Editing a minibinder against an ACT domain-containing protein

A protein surface made of strands, loops and a helix poses a mixed chemical problem. A binder gains by covering oily side chains, but any polar group it shields from water needs a new partner, and every atom has to fit. Here the target is an ACT domain-containing protein from Chloroflexota, possibly one domain of a larger chain, and the binder is an 80-residue helical miniprotein. All structures and effects on binding are computed, not measured.

Target sequence: MRVTQISVFLENRPGRLANLLQVLAQAKVNLRALSLADTADFGIARIIVADTAAAMEAIRRAGLTAATTEVLRVEVPDVPGGLENTIVVPLAEAGVNIEYLYAHSGRPSERAEVVLKVDRLEKAEQVLKDRLANGA

Starting binder: SKLERRIKRLERGFELLFEMFPEDRYPLLAEAFALLTKMFREGASEEEVLEELKKLLAEYPDDPNGIHKAIIRVAKAAMQ

Modelled complex:
Amino acid sequence: MRVTQISVFLENRPGRLANLLQVLAQAKVNLRALSLADTADFGIARIIVADTAAAMEAIRRAGLTAATTEVLRVEVPDVPGGLENTIVVPLAEAGVNIEYLYAHSGRPSERAEVVLKVDRLEKAEQVLKDRLANGA
Amino acid sequence: SKLERRIKRLERGFELLFEMFPEDRYPLLAEAFALLTKMFREGASEEEVLEELKKLLAEYPDDPNGIHKAIIRVAKAAMQ
Repeated sequence: MRVTQISVFLENRPGRLANLLQVLAQAKVNLRALSLADTADFGIARIIVADTAAAMEAIRRAGLTAATTEVLRVEVPDVPGGLENTIVVPLAEAGVNIEYLYAHSGRPSERAEVVLKVDRLEKAEQVLKDRLANGA
Repeated sequence: SKLERRIKRLERGFELLFEMFPEDRYPLLAEAFALLTKMFREGASEEEVLEELKKLLAEYPDDPNGIHKAIIRVAKAAMQ
């Protein structure tokens, strides 16, 4: 359930995301998820990759600023209400704040994977594990 | 006002930096934010801001992830 996210600092200019993606491609790092958080002037590319250490080294060599954090990867039913019933409502009832979430690449299936950053990681993990065990 | 917009840009940029870096970097981020806020309110020039910022950054020489560059870019963008 826990996975490592890389956050990469980007100025909000054309071509900055393309440069990051090219750095990863040249290092042969597979991208599993991507989300952009931005202001008018700058942003963060949030990425999940197959090989975190290789990605961080490639990013460092390219002169880009990046750091890592722990996030949760969760499967949800790809149906109406699946996200609410599996993640959003259980965490709200437990008093856990979702800071952000985004899609994770997955296999073609009836399930979707999402990545979420929360304020209370251990609590969120416990709540979601209990929900998945009991929610049939 | 122009000052309020510059402070708001600075705040939003630092929110992103606090999101991406671990807590052991928070002293640097907090000091940089406080320094920049003070200098913006005093009407300091870009040259003066960057000079004082570089002095602060020299107190934190361990920069494996390029946080110094990011702080400088946030400061420059906020002054535009």

Each round edits the parent, meaning the best design so far, and is compared with it. The first parent is the starting binder, which cannot be placed on the target with confidence.

Round 1 tests Met20Tyr, in the binder's first helix. When this edit is applied, contact with the target should weaken. A flexible, nonpolar chain becomes a rigid ring bearing a hydroxyl. Neither version docks reliably, so no particular contact can be blamed, and methionine stays.

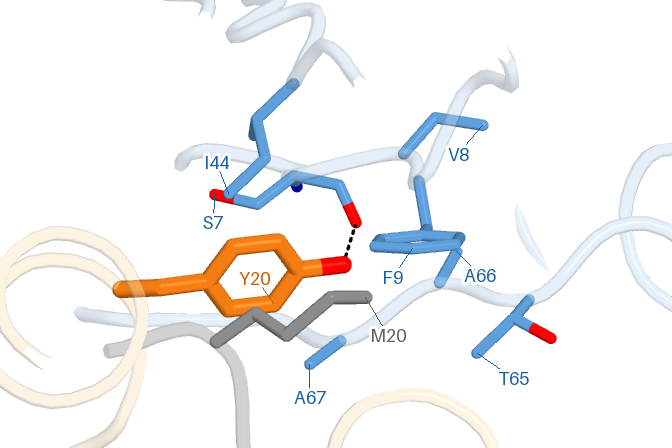
Met20Tyr near target Phe9, Ile44 and Thr65, with the old side chain gray, the new one orange and target residues blue. The close-ups each come from a single predicted structure, whose polar contacts are dashed; only those that persist from model to model count as bonds in the text.

Round 2 tests Gly66Ser, in a binder loop. The predicted interaction between the target and this variant is essentially unaffected. Serine adds a short polar side chain and restricts the backbone, but the binder's placement remains uncertain. The parent keeps its glycine.

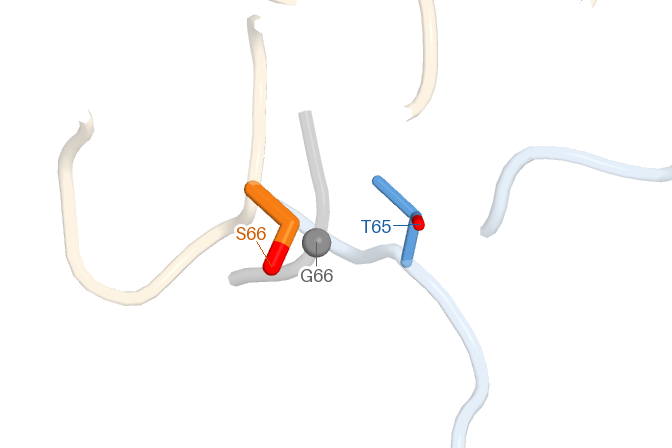
Gly66Ser beside target Thr65.

Round 3 tests Phe21Tyr, in the loop just after the binder's first helix. This edit is expected to weaken the complex. The only addition is a hydroxyl, which can be costly to bury without a partner, though with no dependable pose that is conjecture. Phenylalanine is retained.

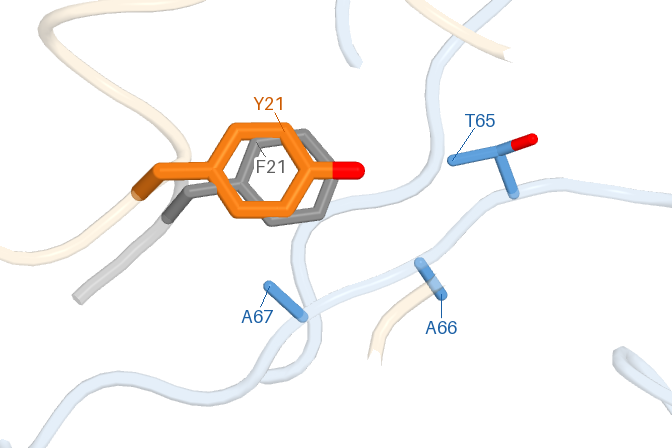
Phe21Tyr with target Thr65, Ala66 and Ala67.

Round 4 tests Pro64Ala, in a binder loop. All told, the variant is predicted to bind about as well as the parent. Removing the proline ring frees the backbone, yet brings no clear docking position. The edit is not carried forward.

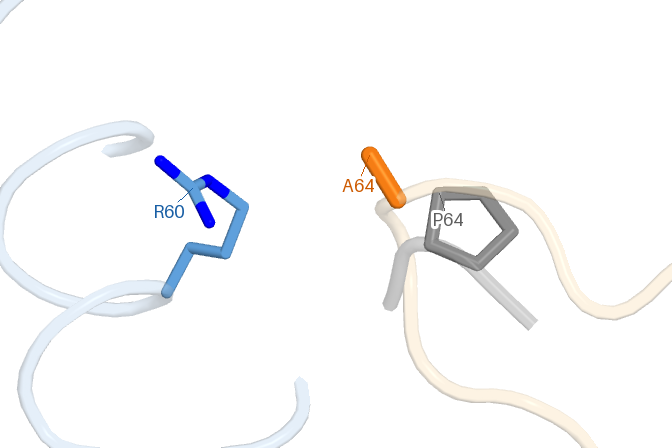
Pro64Ala near target Arg60.

Round 5 tests Met20Phe. In this variant, the binder's modelled hold on the target is weaker. There is still no trustworthy pose to inspect, but phenylalanine lacks tyrosine's hydroxyl and also loses ground, which suggests that the ring itself suits this position poorly.

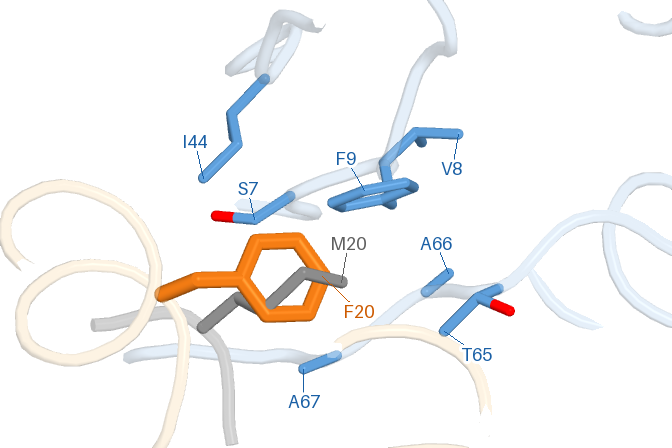
Met20Phe among target Ser7, Phe9, Ile44 and Thr65.

Round 6 tests Met20Val. Judged against the parent, the variant's computed hold is looser. Valine is nonpolar but short and branched, and it is less comfortable in a helix. The pose stays unresolved, although methionine's advantage over both larger and smaller replacements hints that shape matters.

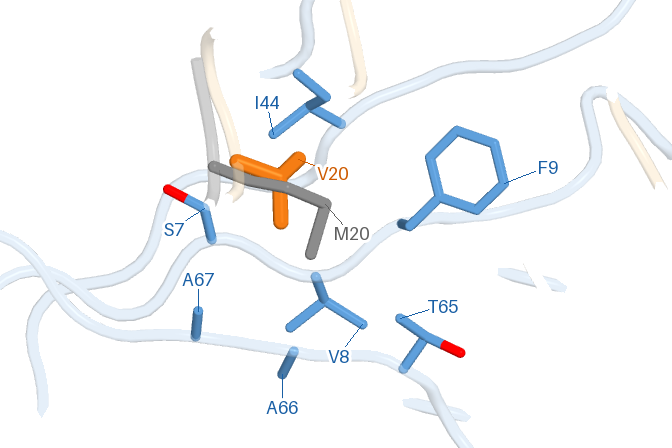
Met20Val with target Val8, Phe9, Ile44 and Ala66.

Round 7 tests Ala70Trp, in the binder's fourth helix. With this edit applied, contact with the target should weaken. A methyl group gives way to the largest side chain available. Crowding is plausible, but neither design has a settled pose to confirm it, and the starting binder remains the parent.

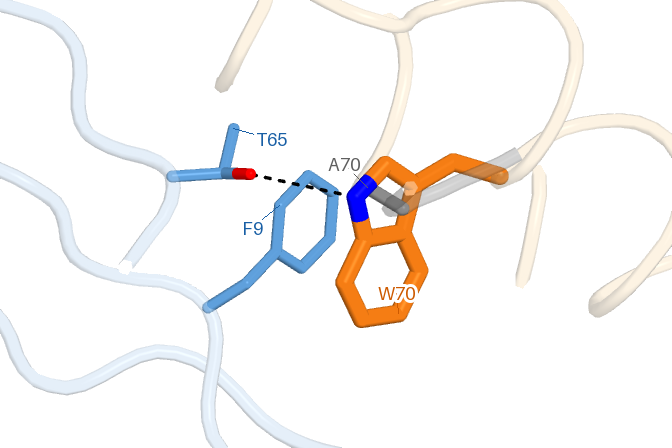
Ala70Trp near target Phe9 and Thr65.

Round 8 tests Gly66Asn. The interaction with the target is predicted to benefit, and this variant becomes the parent. The binder now takes up a well-defined position. Its Asn66 side chain hydrogen-bonds to the backbone of target Leu64 and rests against target Leu64 and Thr65, while its own backbone bonds to Thr65. The amide seems to have the reach and geometry to engage this target loop, which the shorter serine may lack.

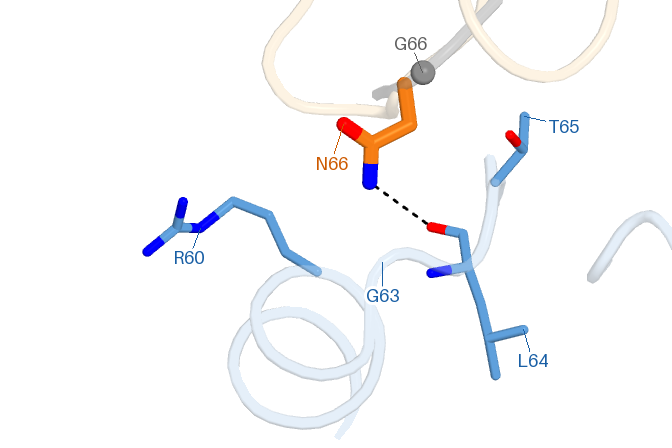
Gly66Asn with target Arg60, Gly63, Leu64 and Thr65.

Round 9 tests Pro64Trp. This edit is expected to leave the complex about as strong as before. Binder Pro64 only grazes target Arg60, and tryptophan finds no lasting contact at all. Elsewhere, binder Arg73 no longer sits close to the like charge of target Arg16, but that brings no net gain. Bulk that does not engage the target appears to offer little, and proline stays.

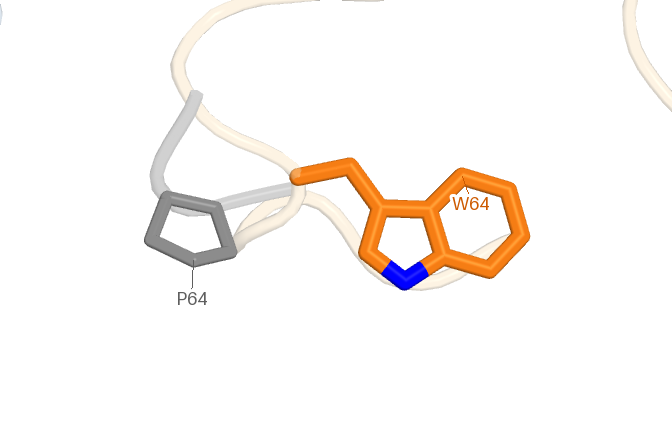
Pro64Trp, with the old binder laid onto the new pose and no target residue close enough to be drawn.

Round 10 tests Asn66Tyr. All told, the variant is predicted to bind far more weakly. The parent's hydrogen bonds to target Leu64 and Thr65 can no longer be traced, because the binder loses its defined pose. Tyrosine can donate a hydrogen bond, but its hydroxyl sits beyond a large ring, probably too far out to stand in for the amide.

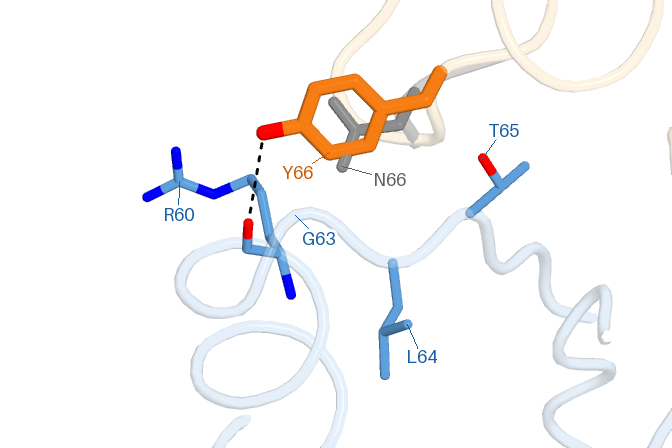
Asn66Tyr against target Arg60, Gly63, Leu64 and Thr65.

Round 11 tests Met20Gln. In this variant, the predicted hold on the target is much weaker. The parent's Met20 nestles among target Ser7, Val8, Phe9, Ile44, Thr65 and Ala66, whereas with glutamine the docking becomes unreliable. Glutamine has a similar length but a polar tip. Taken with the tyrosine, phenylalanine and valine results, this suggests that the spot needs a chain that is at once long, pliable and nonpolar.

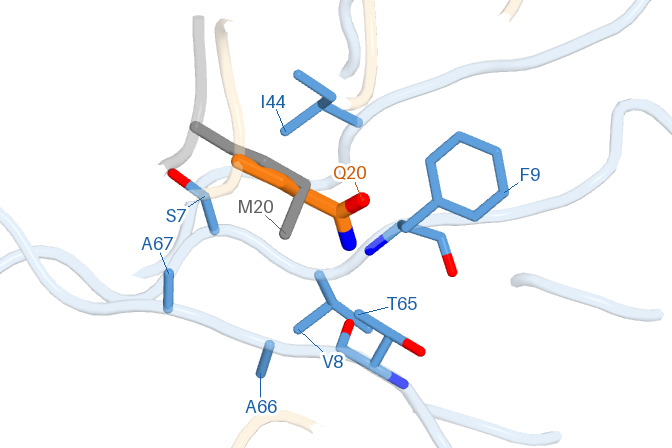
Met20Gln laid onto the parent's pose, among target Ser7, Val8, Phe9, Ile44 and Thr65.

Round 12 tests Asn66Ile. Judged against the parent, the variant's modelled hold is far looser. Isoleucine is close to asparagine in size, but its side chain cannot hydrogen-bond to the backbone of target Leu64, and no convincing pose remains. Its branching may also strain the binder loop. Filling the space is evidently not enough.

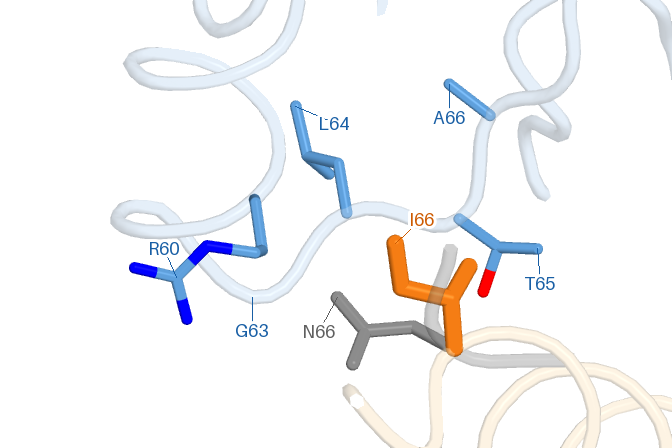
Asn66Ile laid onto the parent's pose, near target Gly63, Leu64, Thr65 and Ala66.

Round 13 tests Leu17Ser, in the binder's first helix. When it is applied, contact with the target should weaken sharply. Binder Leu17 lies against the ring of target Phe9, while the serine variant cannot be placed with any assurance. A small polar residue probably leaves that ring less well covered, and it may also destabilize the helix.

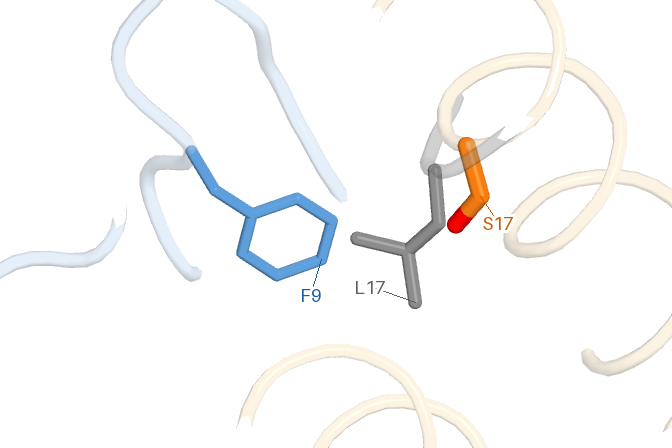
Leu17Ser beside target Phe9.

Round 14 tests Asn66Asp. The predicted interaction with the target suffers greatly, and the defined pose is lost. Aspartate has almost the same shape as asparagine, but trades the amide's hydrogen-bond donor for a negative charge. If Asn66 donates to the backbone carbonyl of target Leu64, aspartate would set oxygen against oxygen. A need for a compact, neutral donor of the right reach would fit every replacement tried here.

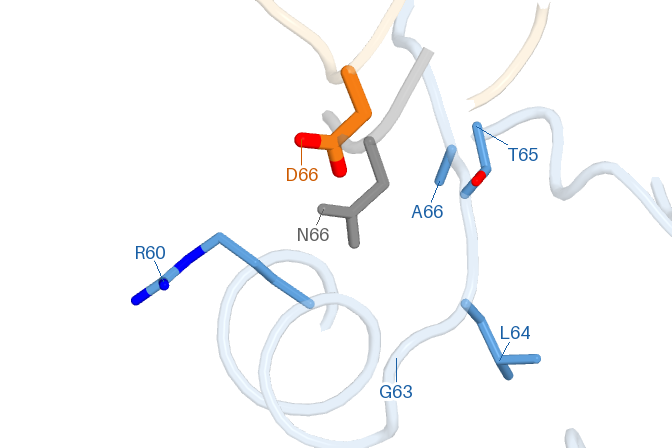
Asn66Asp with target Arg60, Gly63, Leu64 and Thr65.

Round 15 tests Ala70Gln. This edit is expected to weaken the complex severely. In the parent, the methyl of binder Ala70 touches target Phe9 and Thr65, and with glutamine the binder has no reliable placement. Since tryptophan also fared poorly, the likely trouble is a shortage of room between the helix and the target.

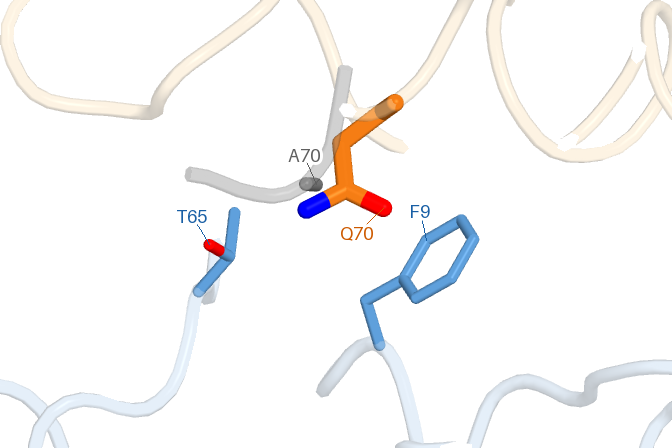
Ala70Gln near target Phe9 and Thr65.

Round 16 tests Ala70Gly. All told, the variant is predicted to bind far more strongly, and it becomes the parent. The methyl's contacts with target Phe9 and Thr65 are gone, but the backbone of binder Gly70 now hydrogen-bonds to Thr65. Nearby, binder Lys69 comes to rest on target Gly63, and binder Arg73 bonds to that glycine's backbone. Glycine usually costs a helix some stability, but here it seems to let the helix settle closer. Even alanine may have been acting as a spacer.

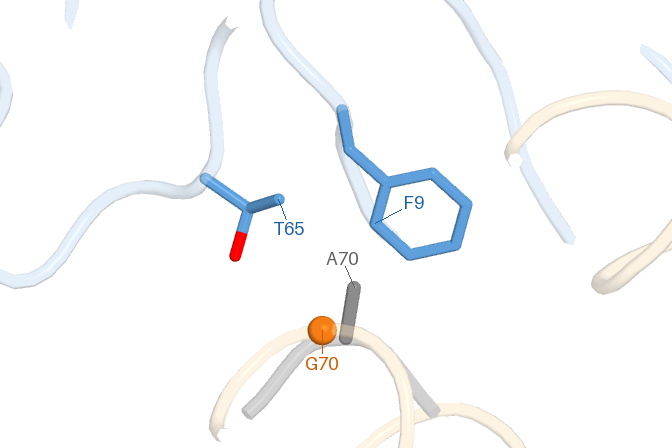
Ala70Gly with target Phe9 and Thr65.

Round 17 tests Asn65Phe, in the binder loop next to Asn66. In this variant, the computed hold on the target is stronger, making it the new parent. Binder Asn65 leans on target Ala66 and shares a backbone-to-backbone hydrogen bond with it. Phenylalanine keeps that bond, but its side chain lies against Met56, in a target helix, instead. The gain probably comes from pairing an aromatic ring with an oily methionine while preserving the backbone link.

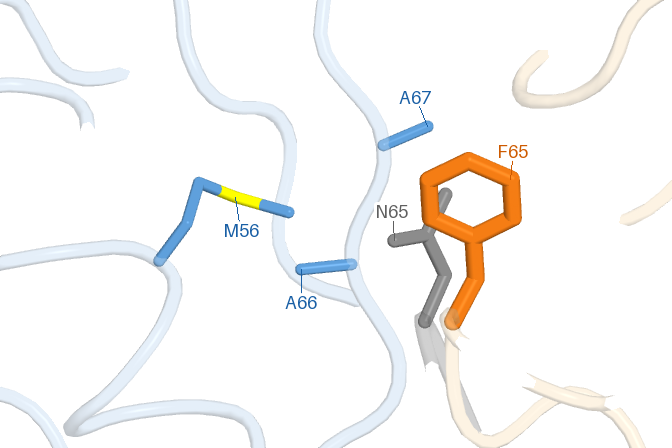
Asn65Phe with target Met56, Ala66 and Ala67.

Round 18 tests Pro64Thr. Judged against the parent, the variant's predicted hold is looser. Threonine makes fuller contact with target Arg60 than proline does, and binder Phe65 gains a contact with target Ala67, but binder Phe21 slips off target Ala66. These shifts do not clearly explain the loss, and they show that a closer local contact need not improve a design. Proline is kept.

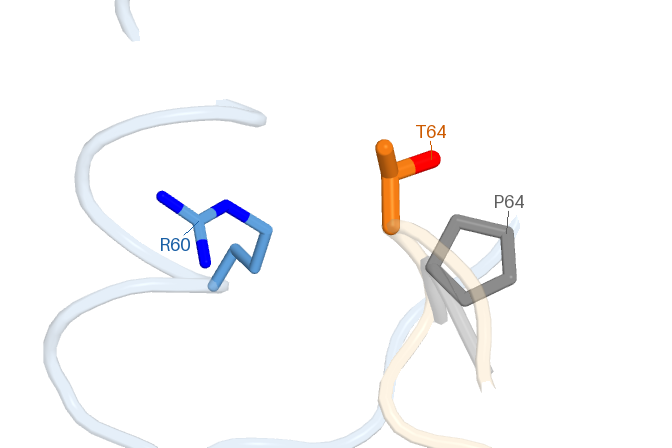
Pro64Thr beside target Arg60.

Round 19 tests Pro64Glu. With this edit applied, contact with the target should weaken. Despite its opposite charge, glutamate only brushes target Arg60 and forms no salt bridge. Binder Arg12 gains contact with target Thr39 and binder Phe65 with target Ala67, while binder Phe21 again leaves target Ala66. Proline may help hold the loop in shape, although alanine and tryptophan were tolerated in earlier parents, so the cause is uncertain. The parent is unchanged.

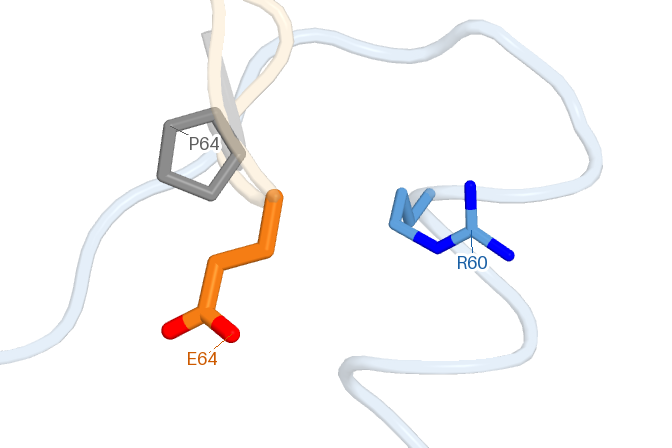
Pro64Glu near target Arg60.

The best design overall is Asn65Phe/Gly66Asn/Ala70Gly. It has a confidently modelled interface and is predicted to bind far better than the starting binder.

Final binder: SKLERRIKRLERGFELLFEMFPEDRYPLLAEAFALLTKMFREGASEEEVLEELKKLLAEYPDDPFNIHKGIIRVAKAAMQ

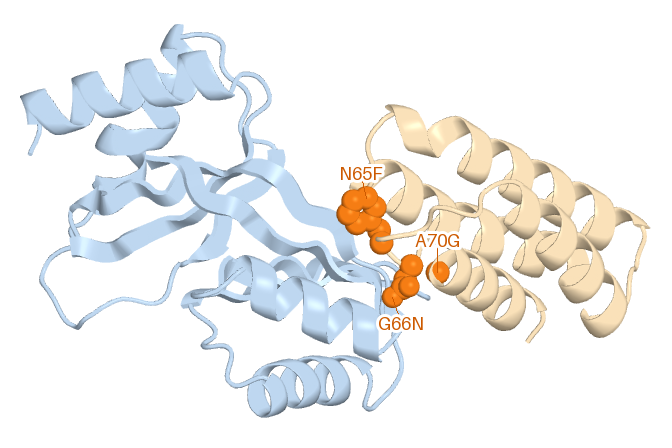
The whole final complex, with the target pale blue, the binder pale orange and the side chains that differ from the start as orange spheres.

The predictions favor a binder that covers the target's nonpolar patch around Phe9, Phe42 and Ile44 with well-fitted oily side chains. A flexible methionine at binder position 20 and leucine at 17 serve this role, while binder Phe21 lies along target Thr65, Ala66 and Ala67. Binder Leu16, Val74 and Ala77 extend the cover, and salt bridges join binder Arg9 and Arg12 to target Asp41 and binder Glu19 to target Arg46, though none of those residues was tested by an edit.

They also favor close hydrogen bonding along the target stretch from Arg60 to Ala66. Binder position 66 does best with asparagine, which in the final design bonds to the backbones of target Arg60 and Leu64. Position 70 does best with glycine, whose backbone reaches target Thr65, with binder Lys69 and Arg73 meeting target Gly63. Position 65 benefits from a phenylalanine against target Met56.

On this computed evidence, the choices to avoid in the binder are rings, short branches or polar tips at 20, a small polar residue at 17, an added hydroxyl at 21, bulky, oily or acidic replacements at 66, and side-chain bulk at 70. At binder position 64, nothing tried improves on proline.